Mutations in a minibinder against ALG13

The target is the UDP-N-acetylglucosamine transferase subunit ALG13.

Target sequence: MASKYSKTGKGVFITVGTTAFDDLITALLVPSIITQLHGLGFNEIRVQYGKGKDVYDAAFTPEFKSTVNETRMSIAGFEYEESSRITELIKEADLIISHAGSGTILDALRYQKAIIVVPNESLMDNHQAELANEMSKQKYVIRGKLDQFAENITQAQSYRFKHFPRTGSKKFVEVLEDEIEKAEKDKMYGEG

Starting binder sequence: MRAVLDRLMRALGEPEENIPIQILIFMDDADEALETVTDPKTRKGLREFRAVLDRELERVLRAR

Modelled complex:
Amino acid sequence: MASKYSKTGKGVFITVGTTAFDDLITALLVPSIITQLHGLGFNEIRVQYGKGKDVYDAAFTPEFKSTVNETRMSIAGFEYEESSRITELIKEADLIISHAGSGTILDALRYQKAIIVVPNESLMDNHQAELANEMSKQKYVIRGKLDQFAENITQAQSYRFKHFPRTGSKKFVEVLEDEIEKAEKDKMYGEG
Amino acid sequence: MRAVLDRLMRALGEPEENIPIQILIFMDDADEALETVTDPKTRKGLREFRAVLDRELERVLRAR
Repeated sequence: MASKYSKTGKGVFITVGTTAFDDLITALLVPSIITQLHGLGFNEIRVQYGKGKDVYDAAFTPEFKSTVNETRMSIAGFEYEESSRITELIKEADLIISHAGSGTILDALRYQKAIIVVPNESLMDNHQAELANEMSKQKYVIRGKLDQFAENITQAQSYRFKHFPRTGSKKFVEVLEDEIEKAEKDKMYGEG
Repeated sequence: MRAVLDRLMRALGEPEENIPIQILIFMDDADEALETVTDPKTRKGLREFRAVLDRELERVLRAR
């Protein structure tokens, strides 16, 4: 059976969703991270910067541009895309670095992607942090820190991510439909 | 919709430490079903159940 994957290079998808998480963007888009990714065989970076266009644009200093050119890194950013396109970017990526959005985490798990998750603890309640903690404890994700991305990226290359089980929706829908039918019958007979 | 969650969780018998993952699996199942199911009553039930799963995940995570 022929391989379905190209071996020309690997891709990174960096996303903050539609939110503002400027610190994540500024911590990642620096020459040292580009050089590290290049040394690991990555040649493509896609960035969903959300509300952080200004910090994304500001990251392209002369030094950063020089590093991008020398490594031949293909880097492009965007504010927003349809959810189906975001899912496609996740499926195409070899590494995902993300805010702790549950939708992004779930997509990465579905497609068994290496993912580093950084909750925005300064702006969010601890649901996001607690989800990232729980997924990391069970080895589904790497919980990253803004000042540790170099270490987190290295870790991700050899990390044994736990396989997310997929059970399928058919049996699940049957249970749901059965309970809906029971509820309707109870209403009919309860009108006494 | 709580009854659906209770029934599914009871059938699986998972230990407490696996509950957040199981809720995510059910979220995946509901999201997948909403892509293909067309019956309006079933779709309404799926959306309601998805909302129950969101709240239950939050509750379980806050208890830790």

Nothing here has been measured in the laboratory: the structures and all effects on binding are computed predictions.

1. Arg7, in the binder's first helix, lies against target Val175 and forms salt bridges with Asp178 and Glu179, close to the like-charged Lys182. What does Arg7 to Lys do? Prediction: modelled binding is essentially unchanged. Lysine keeps only the bridge to Glu179, and relief from repulsion by Lys182 may offset the lost contacts. The starting design remains the parent, the best design so far, on which the next mutant is built.

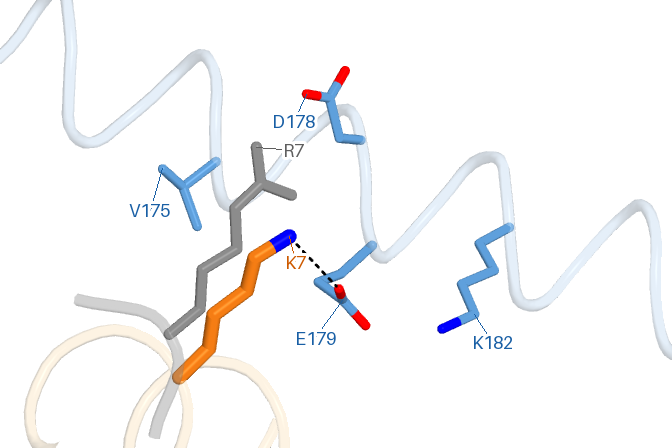
Binder Arg7 to Lys near target Val175, Asp178, Glu179 and Lys182, with the old side chain gray, the new one orange and target residues blue. In every panel, a dashed line is a polar contact in that particular model; the text follows the consensus of the predictions, so the two can differ.

2. In the binder's second helix, Leu24 rests on target Met135 and Phe164, and Ala30 on target Phe172. What follows from Leu24 to Asp with Ala30 to Glu? Prediction: the modelled interface deteriorates sharply, and the mutant cannot be placed reliably on the target. Burying carboxylates against nonpolar side chains is probably costly because they must shed water, though the two effects cannot be separated.

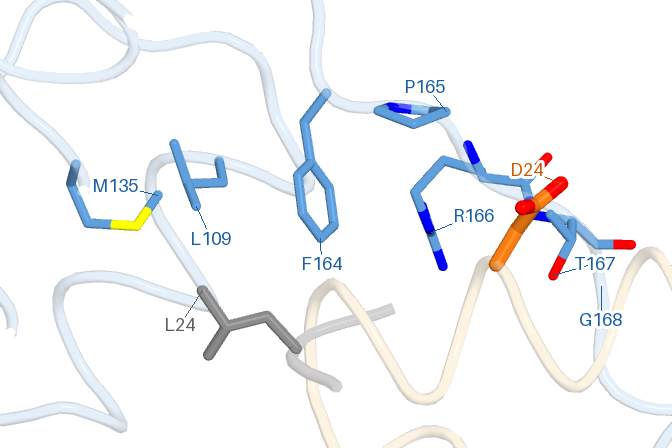
Binder Leu24 to Asp, with the mutant laid onto the parent's pose, near target Leu109, Met135 and Phe164.

3. The binder's terminal Arg64 forms a salt bridge with target Glu134. Does Arg64 to Lys matter? Prediction: the calculation has no real preference, so the parent stays. Lysine preserves the bridge and leans on target Glu130, while binder Pro20 loses contact with Glu134. Either positive side chain seems to serve.

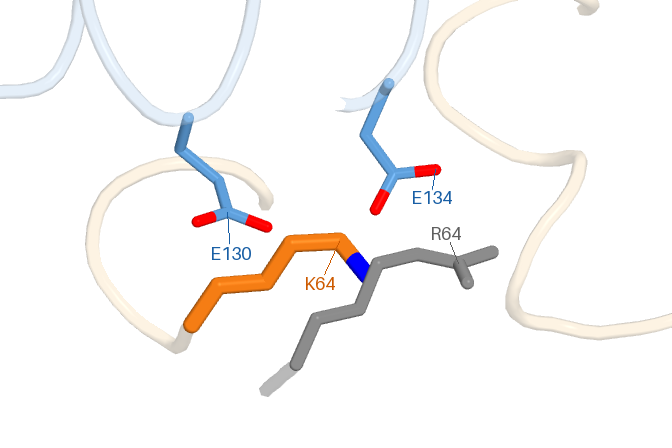
Binder Arg64 to Lys beside target Glu130 and Glu134.

4. Ile21, in the binder's second helix, sits among target Met135, Gln138 and Tyr140, while Ala30 meets target Phe172. How does Ile21 to Gln with Ala30 to Leu fare? Prediction: the pair is strongly disfavored by the calculation, with no dependable bound arrangement. As in mutant 2, Ala30 has grown, which suggests limited room beside Phe172, but the glutamine could also be responsible.

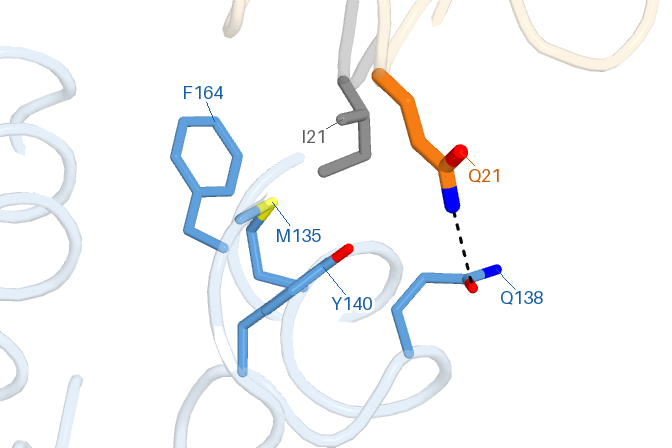
Binder Ile21 to Gln among target Met135, Gln138, Tyr140 and Phe164.

5. Pro20, early in the binder's second helix, touches target Glu134. What is expected of Pro20 to Arg? Prediction: the mutation is predicted to impair binding. Arginine could in principle pair with the glutamate, but the mutant's placement is too uncertain to show contacts. Proline often suits the first turn of a helix, and its rigidity may be worth more here than a charge.

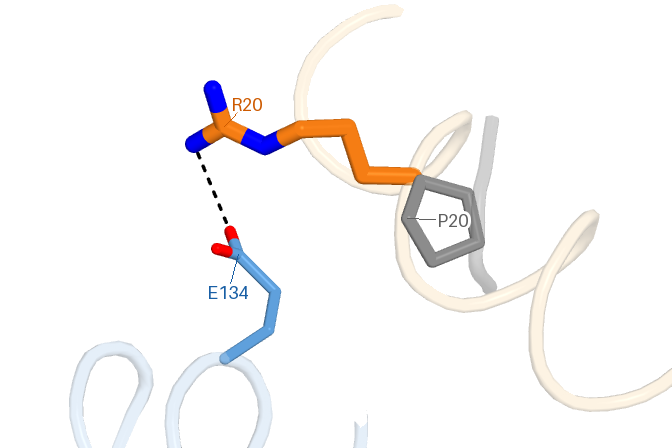
Binder Pro20 to Arg next to target Glu134.

6. Met27, in the binder's second helix, only grazes target Leu106 and Arg110. What happens with Met27 to Trp? Prediction: the modelled interface deteriorates. No trustworthy pose emerges, so contacts cannot explain the result. One possibility is that the rigid indole ring does not fit a space that flexible methionine can adapt to.

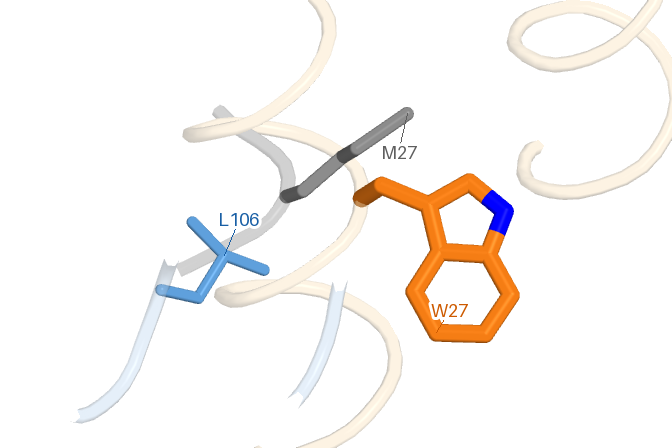
Binder Met27 to Trp beside target Leu106.

7. Asn18, in the loop before the binder's second helix, makes faint contact with target Gln138. What is the effect of Asn18 to Ser? Prediction: it is predicted to improve binding, and this mutant becomes the parent. Serine hydrogen-bonds to target Glu134, and neighboring binder Glu17 gains a hydrogen bond to target Tyr140 and a salt bridge with Lys162. The shorter side chain probably lets the loop settle against these polar partners.

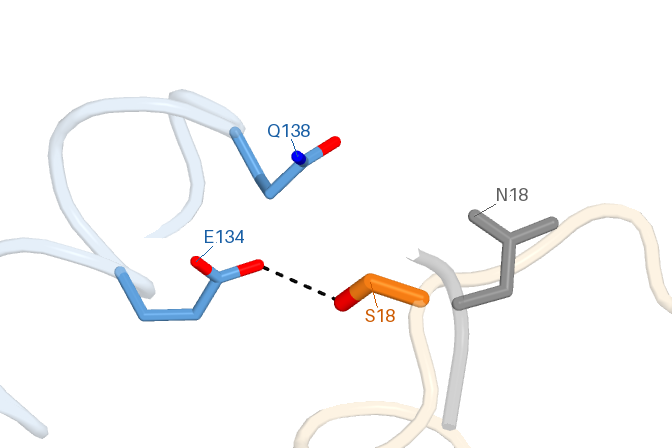
Binder Asn18 to Ser near target Glu134 and Gln138.

8. Binder loop residue Val37 contacts target Val173, and Leu61 in the third helix lies on target Glu130 and Leu131. What comes of Val37 to Thr with Leu61 to Ala? Prediction: the calculation disfavors the pair. Thr37 has no lasting contact and Ala61 merely brushes target His127, although binder Arg62 now rests on that histidine. Both mutations give up nonpolar packing, and either could account for the decline.

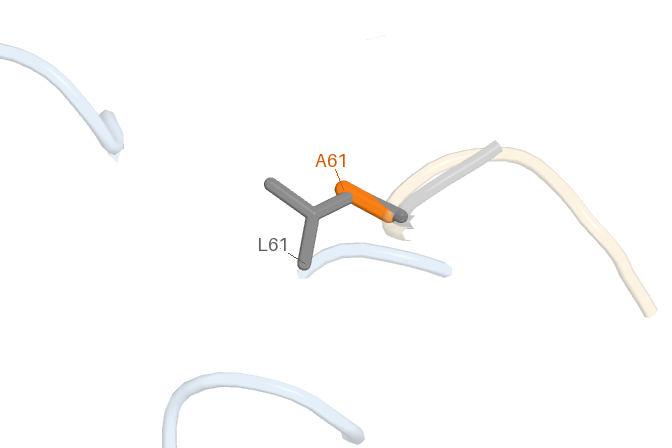
Binder Leu61 to Ala, with the parent laid onto the new pose and no target residue close enough to draw.

9. Binder Met27 lightly touches target Leu106, while Thr42 in the third helix hydrogen-bonds to target Glu177. How does the interface respond to Met27 to Phe with Thr42 to Asn? Prediction: it deteriorates in the model. Phe27 now presses on Leu106, Asn42 keeps the hydrogen bond, and binder Arg7 adds packing with target Asp178, so the contacts do not explain the loss. Together with mutant 6, this casts suspicion on an aromatic ring at position 27, without clearing the asparagine.

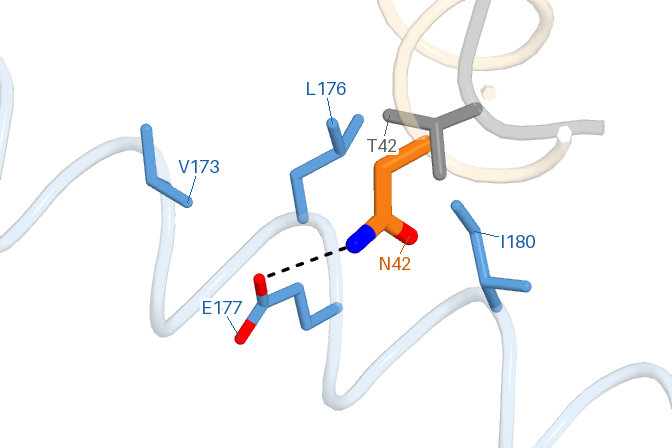
Binder Thr42 to Asn near target Val173, Leu176, Glu177 and Ile180.

10. The parent's Thr42 both lies against and hydrogen-bonds to target Glu177. What about Thr42 to Arg alone? Prediction: computed binding stays about level, and threonine is retained. Arginine makes a salt bridge with Glu177, and binder Leu12 and Phe26 reach target Phe172. However, binder Leu46 leaves that ring and Lys41 loses its packing against target Ile180 and Glu184, so gains and losses plausibly cancel.

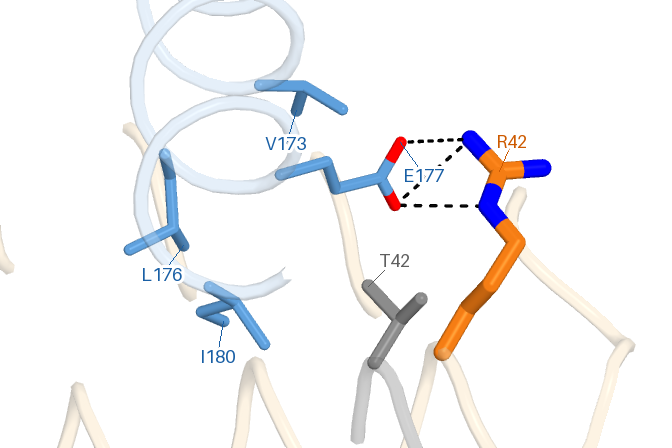
Binder Thr42 to Arg near target Val173, Leu176, Glu177 and Ile180.

11. Asp28, in the binder's second helix, bridges target Arg110 and Arg166 and touches Leu106 and Phe164. Leu46, in the third, meets target Phe172 and Leu176. What results from Asp28 to Glu with Leu46 to Tyr? Prediction: the pair is predicted to impair binding. Tyrosine adds contact with target Ile180 and a hydrogen bond to Glu177, but Glu28 holds only Arg110, and binder Asp29 loses its hydrogen bond to target Thr167. The longer acid may fit poorly between the arginines, or the tyrosine may shift the binder.

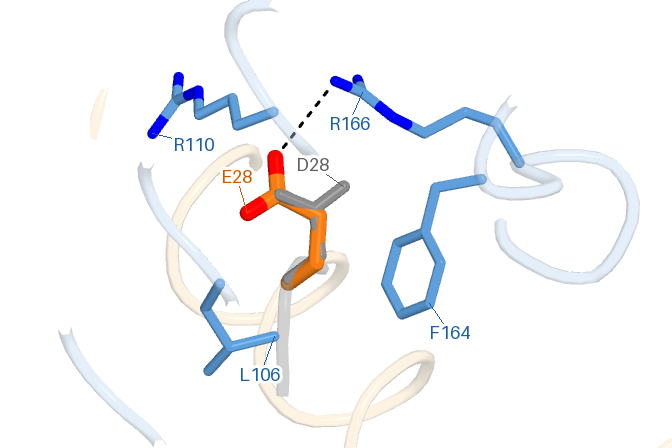
Binder Asp28 to Glu among target Leu106, Arg110, Phe164 and Arg166.

12. Ala33, in the binder's second helix, skims target Ser169 and Val173. Lys41, in the third, lies along target Ile180 and pairs with Glu184. Where does Ala33 to Thr with Lys41 to Arg lead? Prediction: the modelled interface is about as good as before, and neither mutation is kept. Arginine reproduces the lysine's contacts, probably because it too is long and positive. Thr33 reaches target Phe172 with no evident net benefit.

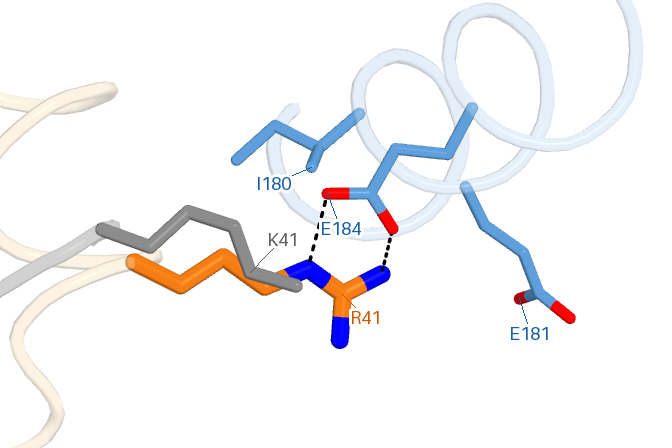
Binder Lys41 to Arg beside target Ile180, Glu181 and Glu184.

13. Binder Ile21 contacts target Glu134, Met135, Gln138 and Tyr140, while binder Leu61 covers target Glu130 and Leu131. How does Ile21 to Phe with Leu61 to Val compare? Prediction: this mutant is disfavored by the calculation. Phe21 reaches target Phe164 but gives up Glu134 and Gln138, Val61 makes no consistent contact, and binder Glu17 and Glu32 lose salt bridges to target Lys162 and Arg166, respectively. Shortening Leu61 may hurt, as mutant 8 also suggests, or the ring may displace its neighbors.

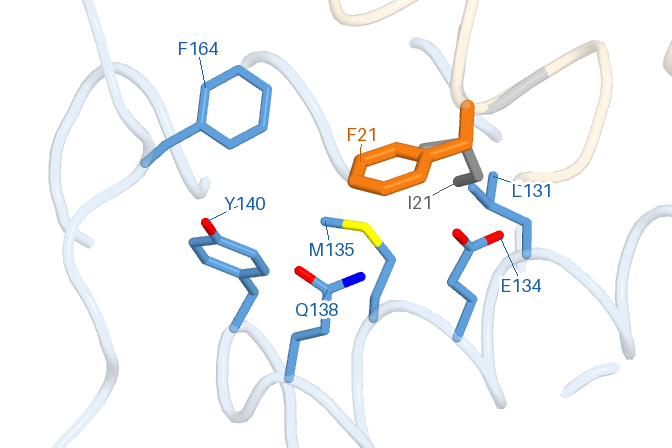
Binder Ile21 to Phe, with the parent laid onto the new pose, near target Glu134, Met135, Gln138, Tyr140 and Phe164.

14. Ala11, in the binder's first helix, has no regular partner on the target, and Ile21 still touches target Glu134, Met135, Gln138 and Tyr140. What does Ala11 to Glu with Ile21 to Thr do? Prediction: the modelled interface improves greatly, and both mutations pass into the parent. Glu11 only grazes target Val175 and Thr21 packs against Tyr140 alone, but binder Leu12 gains target Lys171 and Phe172, and binder Leu24 gains target Leu106. A smaller residue at 21 may let the helices seat better, although the glutamate's share is unknown.

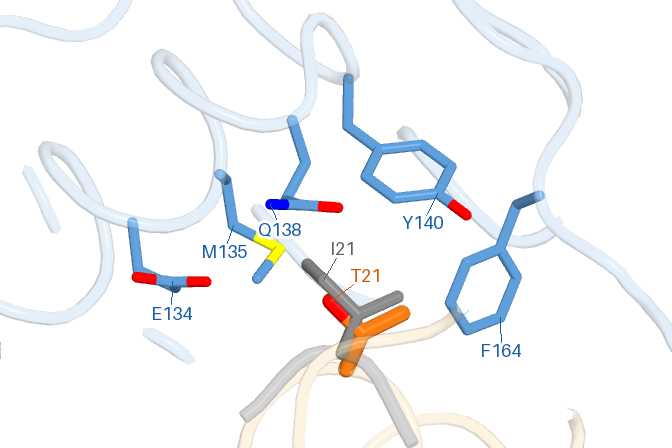
Binder Ile21 to Thr among target Glu134, Met135, Gln138, Tyr140 and Phe164.

15. Binder Ala33 remains in marginal contact with target Ser169 and Val173. What follows from Ala33 to Gly? Prediction: the mutation is favored by the calculation and carried forward. Glycine's own contacts are just as faint, but binder Val37 comes to rest on Val173, while binder Val4 leaves target Leu176. Glycine usually destabilizes a helix, so the benefit may come from extra room or flexibility that lets the following loop approach the target.

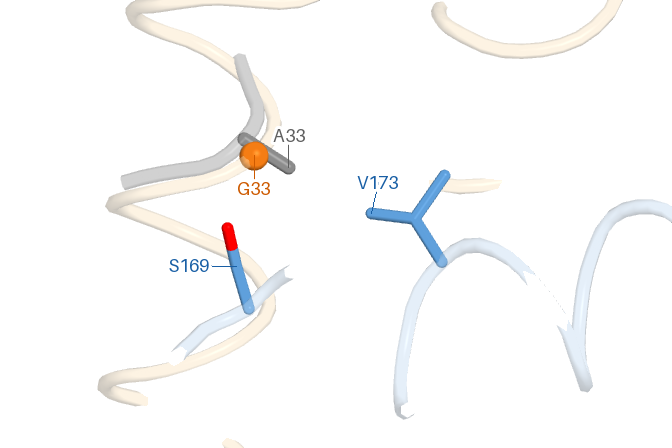
Binder Ala33 to Gly near target Ser169 and Val173.

16. Binder loop residue Glu14 just reaches target Thr167, and Phe49 in the third helix lies on target Phe172 and Leu176. What is expected of Glu14 to Gln with Phe49 to Ile? Prediction: the pair is predicted to improve binding and is kept. Gln14 brushes target Pro165 and Thr167, and Ile49 retains only Phe172, which binder Leu12 leaves. Binder Met1 and Val4 now meet Leu176, and binder Asp29 hydrogen-bonds to the backbone of target Gly168. The smaller isoleucine may make room for the first helix, but removing the charge at 14 could also contribute.

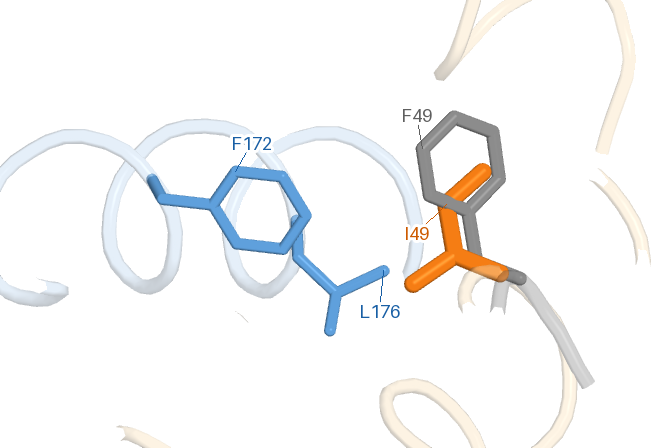
Binder Phe49 to Ile beside target Phe172 and Leu176.

Mutant 16 is the best design overall, with a confidently modelled interface and far better predicted binding than the start. It carries Ala11 to Glu, Glu14 to Gln, Asn18 to Ser, Ile21 to Thr, Ala33 to Gly and Phe49 to Ile.

Final binder sequence: MRAVLDRLMRELGQPEESIPTQILIFMDDADEGLETVTDPKTRKGLREIRAVLDRELERVLRAR

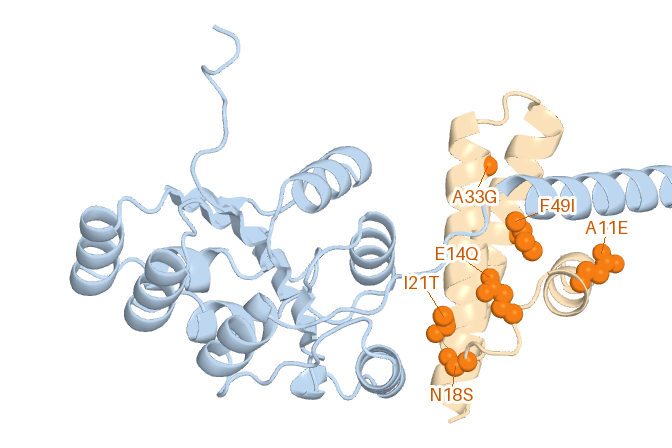
The whole final complex, with the target pale blue, the binder pale orange and the side chains that differ from the start as orange spheres.

Against ALG13, the predictions favor a binder that covers two nonpolar patches. Target Phe172, Val175 and Leu176 are met by binder Val4, Leu8, Phe26, Ala30, Leu46, Ile49 and Leu53, while target Leu106, Met135 and Phe164 are met by binder Leu24, Ile25 and Met27. Complementary charges surround these patches: binder Asp28, Asp31 and Glu17 face target Arg110, Arg166 and Lys162, and positive residues at 7 and 41 face target Glu179 and Glu184. Lysine and arginine appear to serve about equally at those two positions.

The calculation also favors a small hydrogen-bonding serine at binder position 18, proline at 20 and glycine at 33. Thr21, which hydrogen-bonds to target Gln138 in the final model, and Ile49 fit this preference for compact side chains, though each arrives with a second mutation. The predictions argue directly against arginine at 20 and tryptophan at 27. On the weaker evidence of paired mutations, they also discourage a charge at 24, a larger residue at 30, a longer acid at 28, phenylalanine at 21 or 27, and shortening Leu61.